The target is the YozE SAM-like domain-containing protein from Roseococcus, possibly a single domain of it: MLSFQEYVETCRFEDSPEADFVQRAQADGRVAGASSWEELREYLEGELNADAEEMEAAKSVWQAFEQAQVR

The starting antibody Fv, numbered sequentially along each chain: VH: EVQLVESGGGLVQPGGSLRLSCAASGFTFSSSAMHWVRQAPGKGLEWVAYIFIRNGNTYYADSVKGRFTISADTSKNTAYLQMNSLRAEDTAVYYCARKGTDEDSSLNGIDYWGQGTLVTVSS VL: DIQMTQSPSSLSASVGDRVTITCRASQSVKNYLAWYQQKPGKAPKLLIYSASSLQSGVPSRFSGSRSGTDFTLTISSLQPEDFATYYCQQNYGPKVTFGQGTKVEIK

Structure prediction before any mutation:
């Protein structure tokens, strides 16, 4: 099974809010180390107070990660 | 209406301890985040500590880490700053301050501040 | 830690002047930047959040902008009540950092 941390190290998003979020995830182990969407959402929205654009981007990247888990 | 009232400031000798309180009202405290920010006489604002109350996670400025502890008591709607091993450079007005609620789609600004409480560390 | 370098440290201006204050982040903070006004003896007051969004109740003569890691607070026509000290604050998180402040004085 691919971890979210492994996914964000290799995924590609070009010039987008998703790319900005992936950069935060690569720089912040609390982001990359999340084991569920709810854990990630609580950290981003609650502790970091991420804006709506970043929350949408994070959800989009998490959904892409979930698709990568399914063959 | 949102109110934040600090108390517990005063004169203390170097090496001493002091506990500041921040009584909160007018918002849902248990789902909020609180800062302590200080300002030495004639100087700028310096962030001190942060607590995310729902899970208890805390963060500190390097200048106070290991000496100061931020905490919250949801049964009393009160945040605390325990200050140990006080130094002359800790002399400042200490503000408690709220980071916004769930509706903070407007983001991250410190929208409510207390009046401040003076801590003087002098021999 | 992310440093916020604010300039100038002080300025003198007349009522009606356009005033510009700059803040530079040592690394990207995206739009997670706030501006505060503080008058002597008072707690700071939030003016701008998210780099450019005006807080409710703040006069429209205040505006904020971003270019990369450079942030600007502008007062389009300075009023007597605007003589104060201004601070930027990054809140990219979880640790926050204030700039050192800009004092705006009567010329």
């Amino acid at each position: 099974m691919l971890s979210f941390q492994e996914y964000v190290e290799t995924c590609r998003f070009e010039d987008s809010p998703e790319a900005d979020f992936v950069q935060r995830a690569q720089a912040d182990g609390r982001v990359a180390g999340a084991s569920s969407w709810e854990e990630l959402r609580e950290y981003l929205e609650g502790e970091l107070n991420a804006d709506a654009e970043e929350m949408e981007a994070a959800k989009s990247v998490w959904q892409a990660f979930e698709q990568a888990q399914v063959r | 209406e949102v109110q934040l009232v600090e108390s517990g400031g005063g004169l203390v000798q170097p090496g001493g301890s002091l506990r500041l309180s921040c009584a909160a009202s007018g918002f849902t405290f248990s789902s909020s985040a609180m800062h302590w920010v200080r300002q030495a006489p004639g100087k700028g604002l310096e962030w001190v500590a942060y607590i995310f109350i729902r899970n208890g996670n805390t963060y500190y400025a390097d200048s106070v880490k290991g000496r100061f502890t931020i905490s919250a008591d949801t049964s009393k709607n009160t945040a605390y700053l325990q200050m140990n091993s006080l130094r002359a450079e800790d002399t400042a007005v200490y503000y408690c301050a709220r980071k916004g609620t769930d509706e903070d789609s407007s983001l991250n600004g410190i929208d409510y501040w207390g009046q401040g409480t003076l801590v003087t560390v002098s021999s | 830690d992310i440093q916020m370098t604010q300039s100038p440290s002080s300025l003198s201006a007349s009522v009606g002047d356009r005033v510009t204050i700059t803040c530079r982040a040592s690394q990207s903070v995206k739009n997670y930047l706030a501006w505060y006004q503080q008058k002597p003896g008072k707690a700071p007051k939030l003016l701008i959040y998210s780099a450019s969004s005006l807080q409710s109740g703040v006069p429209s003569r205040f505006s904020g902008s971003r270019s990369g890691t450079d942030f600007t607070l502008t007062i389009s026509s300075l009023q007597p009540e605007d003589f104060a000290t201004y601070y930027c604050q990054q809140n990219y998180g979880p640790k926050v950092t204030f700039g050192q402040g800009t004092k705006v004085e009567i010329k």

All structures and binding effects here are computed, and only experiments could confirm them.

What happens with VL Y92I, in CDR-L3?

Predicted binding is essentially unchanged, so the starting design remains the current lead. Like tyrosine, isoleucine rests against target R24 and hydrogen bonds to it through its own backbone, which suggests that the aromatic ring is dispensable here. Elsewhere, the VH G100 backbone gains a hydrogen bond to target N49.

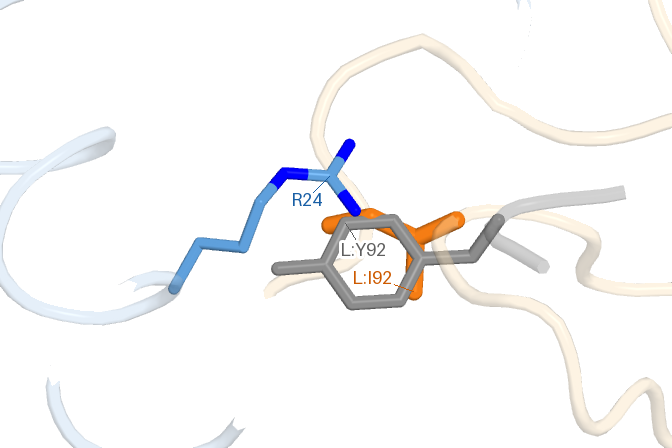
VL Y92I beside target R24, with the old side chain in gray, the new one in orange and target residues in blue. Each close-up shows one of several predicted models, with close polar atoms joined by dashes; the text goes by what most predictions agree on, which may be fewer bonds.

How does a design with VH R54Y and VH K99G fare?

It is far inferior by the score and is dropped. In the current lead, VH R54 in CDR-H2 forms a salt bridge with target E42, and VH K99 in CDR-H3 hydrogen bonds to the backbone of target E47. The substitutions remove both positive charges facing this acidic helix. No reliable binding arrangement emerges, and neither can be blamed individually.

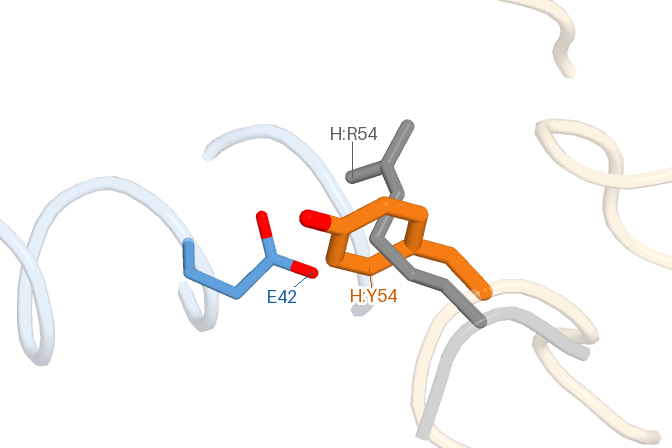
VH R54Y near target E42, overlaid on the earlier design's pose.

What does VL Y32T do in CDR-L1?

Predicted binding is greatly reduced, and the tyrosine stays. VL Y32 lies against target A50 and hydrogen bonds to the backbone of target D51 and to target E54, spanning a loop and the next helix. Threonine keeps a hydroxyl but is probably too short to do the same, and the model cannot place this design with confidence.

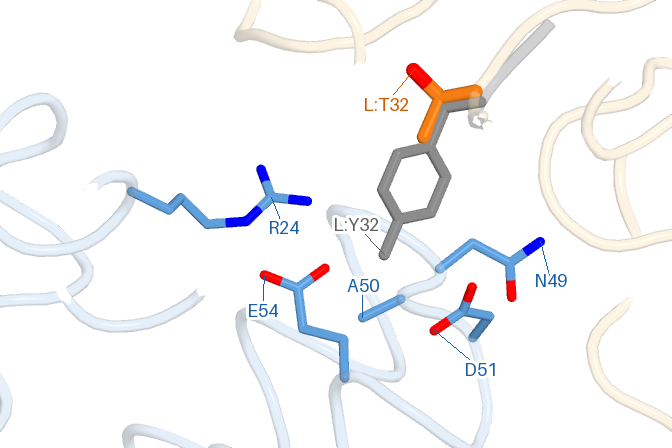
VL Y32T overlaid on the earlier pose, with target R24, N49, A50, D51 and E54.

And VH K99I?

This design is rejected, with predicted binding sharply reduced and its position on the target uncertain. Lysine's long, flexible side chain carries an amino group to the backbone of target E47, at the end of a helix, where exposed carbonyl oxygens favor a positive charge. Isoleucine offers neither charge nor a side-chain hydrogen bond, which probably explains the loss.

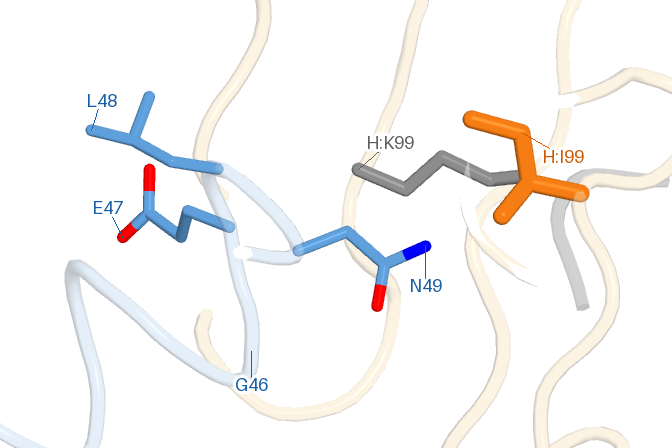
VH K99I overlaid on the earlier pose, near target G46, E47, L48 and N49.

What comes of combining VH R54Y with VL Y32L?

The combination is much inferior by the score, and the current lead stands. Tyrosine cannot form the salt bridge from VH 54 to target E42, and leucine cannot supply the side-chain hydrogen bonds that VL Y32 makes around target D51 and E54. The complex is not modelled convincingly, and either substitution or both could be responsible.

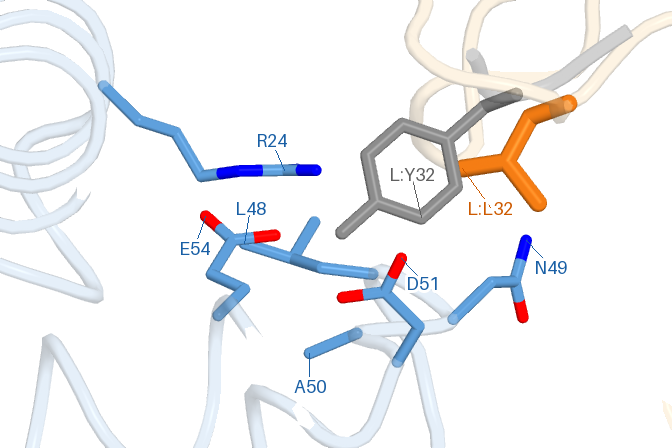
VL Y32L with target R24, L48, N49, A50, D51 and E54.

How does VH N55E, in CDR-H2, compare?

Predicted binding is about the same, and the substitution is not kept. Asparagine hydrogen bonds to target E47, whereas glutamate, sharing that residue's negative charge, makes no lasting contact.

Its neighbors adjust: VH Y50 trades its bond to the target E47 backbone for another hydrogen bond and close contact with that residue, and VH N57 meets target R30. VH Y59 loses its bond to target E47, as does VH N108 to target N49. The gains and losses may roughly cancel.

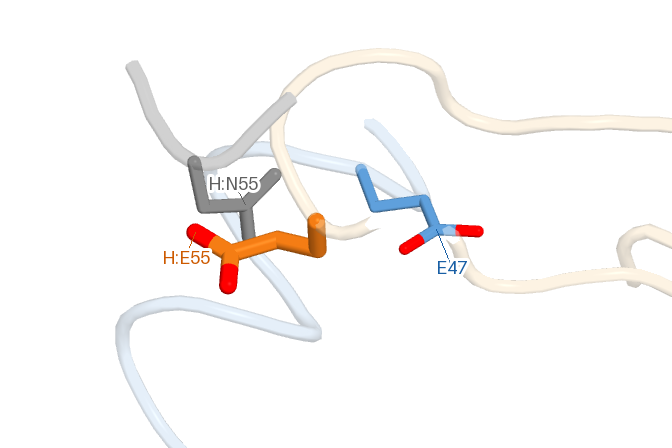
VH N55E beside target E47.

What is the effect of VH F52N, in the same loop?

Predicted binding is reduced, so phenylalanine is retained. Its ring covers target G46 and E47, where glycine's lack of a side chain lets a flat group approach the helix closely. The smaller, polar asparagine only grazes them. Although VH Y59 settles against target E47, the VH Y50 bond to that residue's backbone and the salt bridge from VH R54 to target E42 disappear. The ring may therefore help position its neighbors.

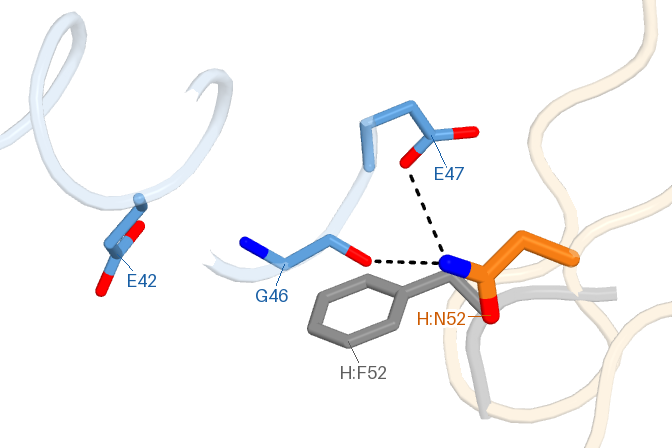
VH F52N with target E42, G46 and E47.

Where do VH R54Q and VH N108H together leave the design?

They leave predicted binding effectively unchanged and are not carried forward. Glutamine gives up the salt bridge to target E42 and finds no stable partner, while histidine, in CDR-H3, preserves asparagine's hydrogen bond to the target N49 backbone. The VH G100 backbone also bonds to target N49, and VL K30 gains a salt bridge with target D51. The bridge to target E42 thus seems dispensable, at least with these gains.

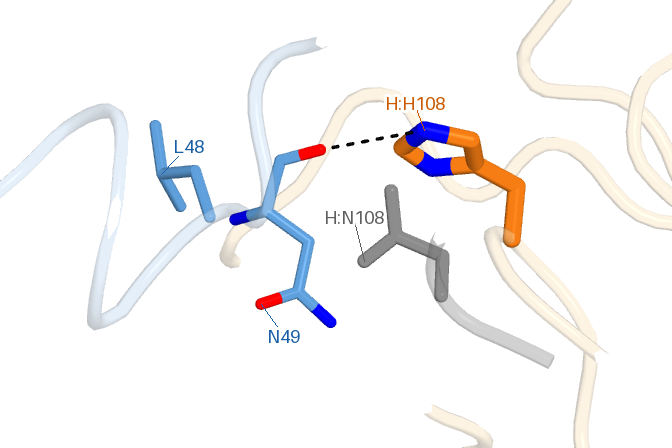
VH N108H beside target L48 and N49.

What about VH F52R?

By the score it is far inferior, and it is discarded. A positive charge might seem suited to target E42 and E47, yet the model finds no dependable way to dock this design. As with asparagine, the likely problem is losing the flat, nonpolar face that covers target G46 and E47.

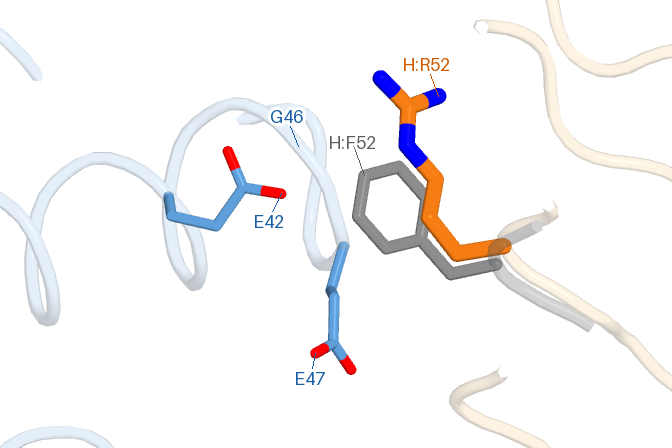
VH F52R overlaid on the earlier pose, with target E42, G46 and E47.

How do VH N108T and VL Y32F behave as a pair?

Predicted binding is heavily reduced, with no trustworthy pose, and neither is adopted. Phenylalanine keeps the ring of VL Y32 but lacks the hydroxyl available for hydrogen bonding around target D51 and E54. Threonine puts a shorter, branched side chain where VH N108 bonds to the target N49 backbone. The missing hydroxyl is a plausible cause, but this design cannot separate the two substitutions.

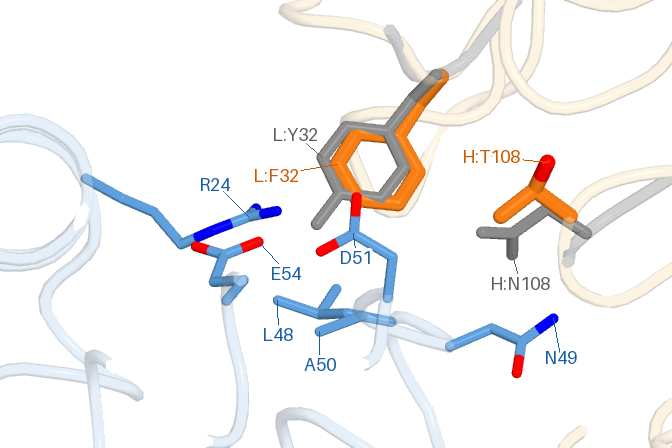
VL Y32F and VH N108T overlaid on the earlier pose, with target R24, L48, N49, A50, D51 and E54.

What does VH N108S do by itself?

Predicted binding is improved, and this design becomes the current lead. Serine sits against target N49 without asparagine's hydrogen bond to its backbone. VH K99 shifts from the backbone of target E47 to those of target G46 and L48, and VL Y32 now also touches target N49. The small, unbranched side chain may give these neighbors room to settle.

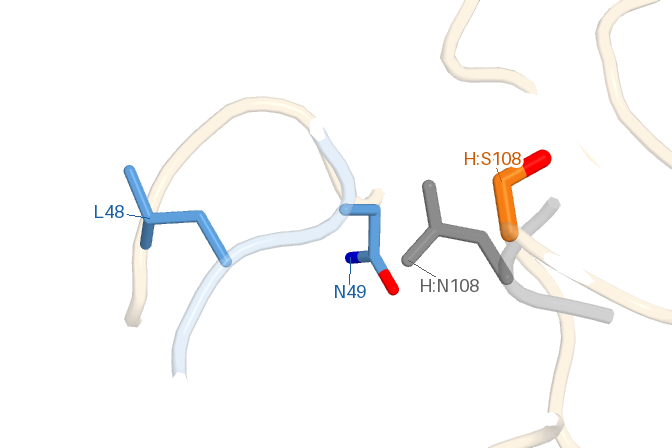
VH N108S beside target L48 and N49.

What follows from adding VH R54K and VL P94I?

The design is superior by the score, and both substitutions join VH N108S in the current lead. Lysine keeps the salt bridge to target E42 and also lies against that residue. In CDR-L3, proline touches only target L48, whereas isoleucine reaches target Y43 and E47 as well. Broader nonpolar contact may be helping, though the credit cannot be divided.

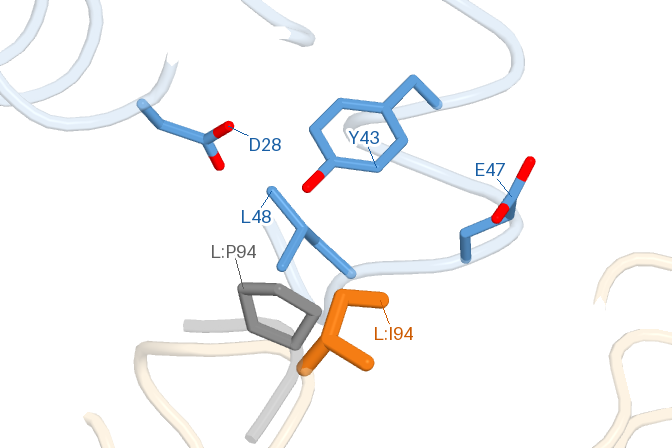
VL P94I with target D28, Y43, E47 and L48.

How does the design respond to VL N91S, in CDR-L3?

Predicted binding is markedly reduced, leaving the current lead in place. Both asparagine and serine touch target N49 and hydrogen bond to it through their own backbone. Nearby, however, VL Y32 loses a hydrogen bond to target D51. A smaller side chain may support that tyrosine less well, but the contacts do not fully explain so large a drop.

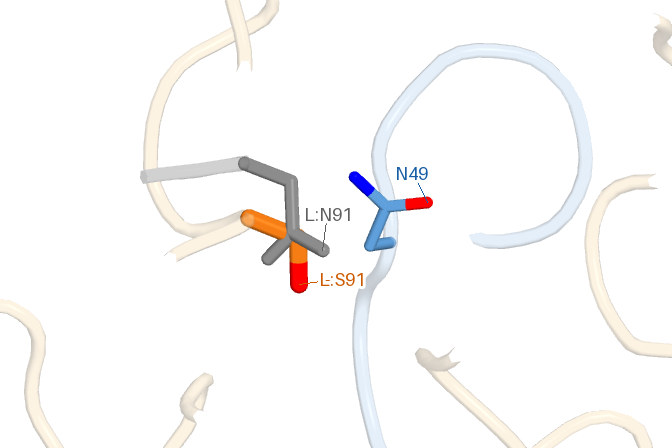
VL N91S beside target N49.

What if VH F52L is paired with VH K99Q?

The pair is far inferior by the score and is set aside. In the current lead, VH F52 covers target E42, G46 and E47, while VH K99 bonds to the backbones of target G46 and L48. Leucine is nonpolar but not flat, and glutamine donates hydrogen bonds but has no charge. The binding arrangement becomes uncertain, consistent with earlier losses at both positions, though their shares are unknown.

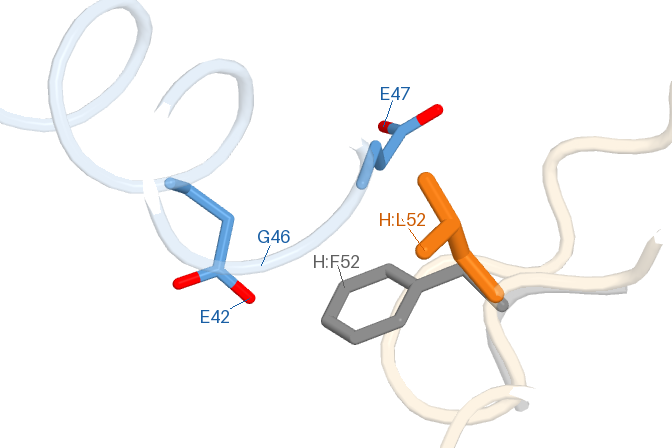
VH F52L overlaid on the earlier pose, with target E42, G46 and E47.

What do VL K30Y and VL N91Y bring?

With both, predicted binding is improved, and they enter the current lead. In CDR-L1, VL Y30 keeps lysine's contact with target D20 and adds a hydrogen bond to target Q23. VL Y91 preserves the backbone hydrogen bond and close contact with target N49. VH K54 loosens against target E42 while keeping its salt bridge, and VL Y32 no longer touches target N49. The new bond or the added bulk could be helping, but neither substitution is tested alone.

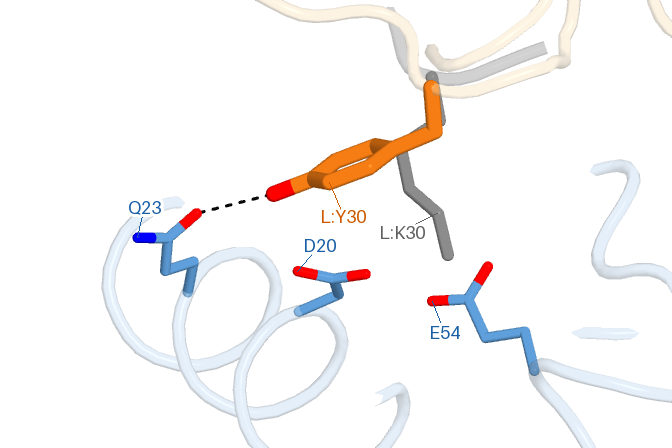
VL K30Y with target D20, Q23 and E54.

Which design is best overall?

It carries VH R54K and N108S with VL K30Y, N91Y and P94I. Its predicted binding is greatly improved over the start, and its interface is modelled confidently.

Its sequence is: VH: EVQLVESGGGLVQPGGSLRLSCAASGFTFSSSAMHWVRQAPGKGLEWVAYIFIKNGNTYYADSVKGRFTISADTSKNTAYLQMNSLRAEDTAVYYCARKGTDEDSSLSGIDYWGQGTLVTVSS VL: DIQMTQSPSSLSASVGDRVTITCRASQSVYNYLAWYQQKPGKAPKLLIYSASSLQSGVPSRFSGSRSGTDFTLTISSLQPEDFATYYCQQYYGIKVTFGQGTKVEIK

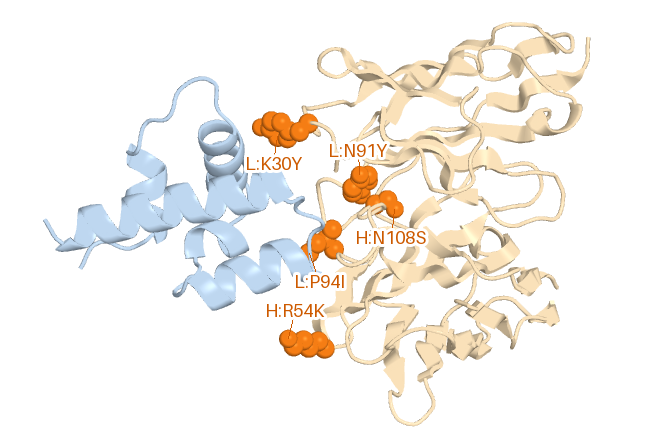
The whole final complex, with the target in pale blue, the binder in pale orange and side chains that differ from the start as orange spheres.

What does this target want from a binder?

The predictions favor a grip on the helix end and loop from target E42 to D51. It rests on a flat aromatic ring at VH 52 over target G46 and E47, a lysine at VH 99 reaching backbone carbonyls, and a tyrosine at VL 32 bonding to target D51 and E54. VH Y50, N55, N57 and Y59 add hydrogen bonds around target E47.

Around this core, they favor a small serine at VH 108 and, as pairs, lysine at VH 54 with nonpolar isoleucine at VL 94, and tyrosines at VL 30 and 91. VL 92 and VH 55 each tolerate the substitution tried. The changes to avoid are polar replacements for VH F52, loss of the charge at VH 99, and shrinking VL 32 or VL 91.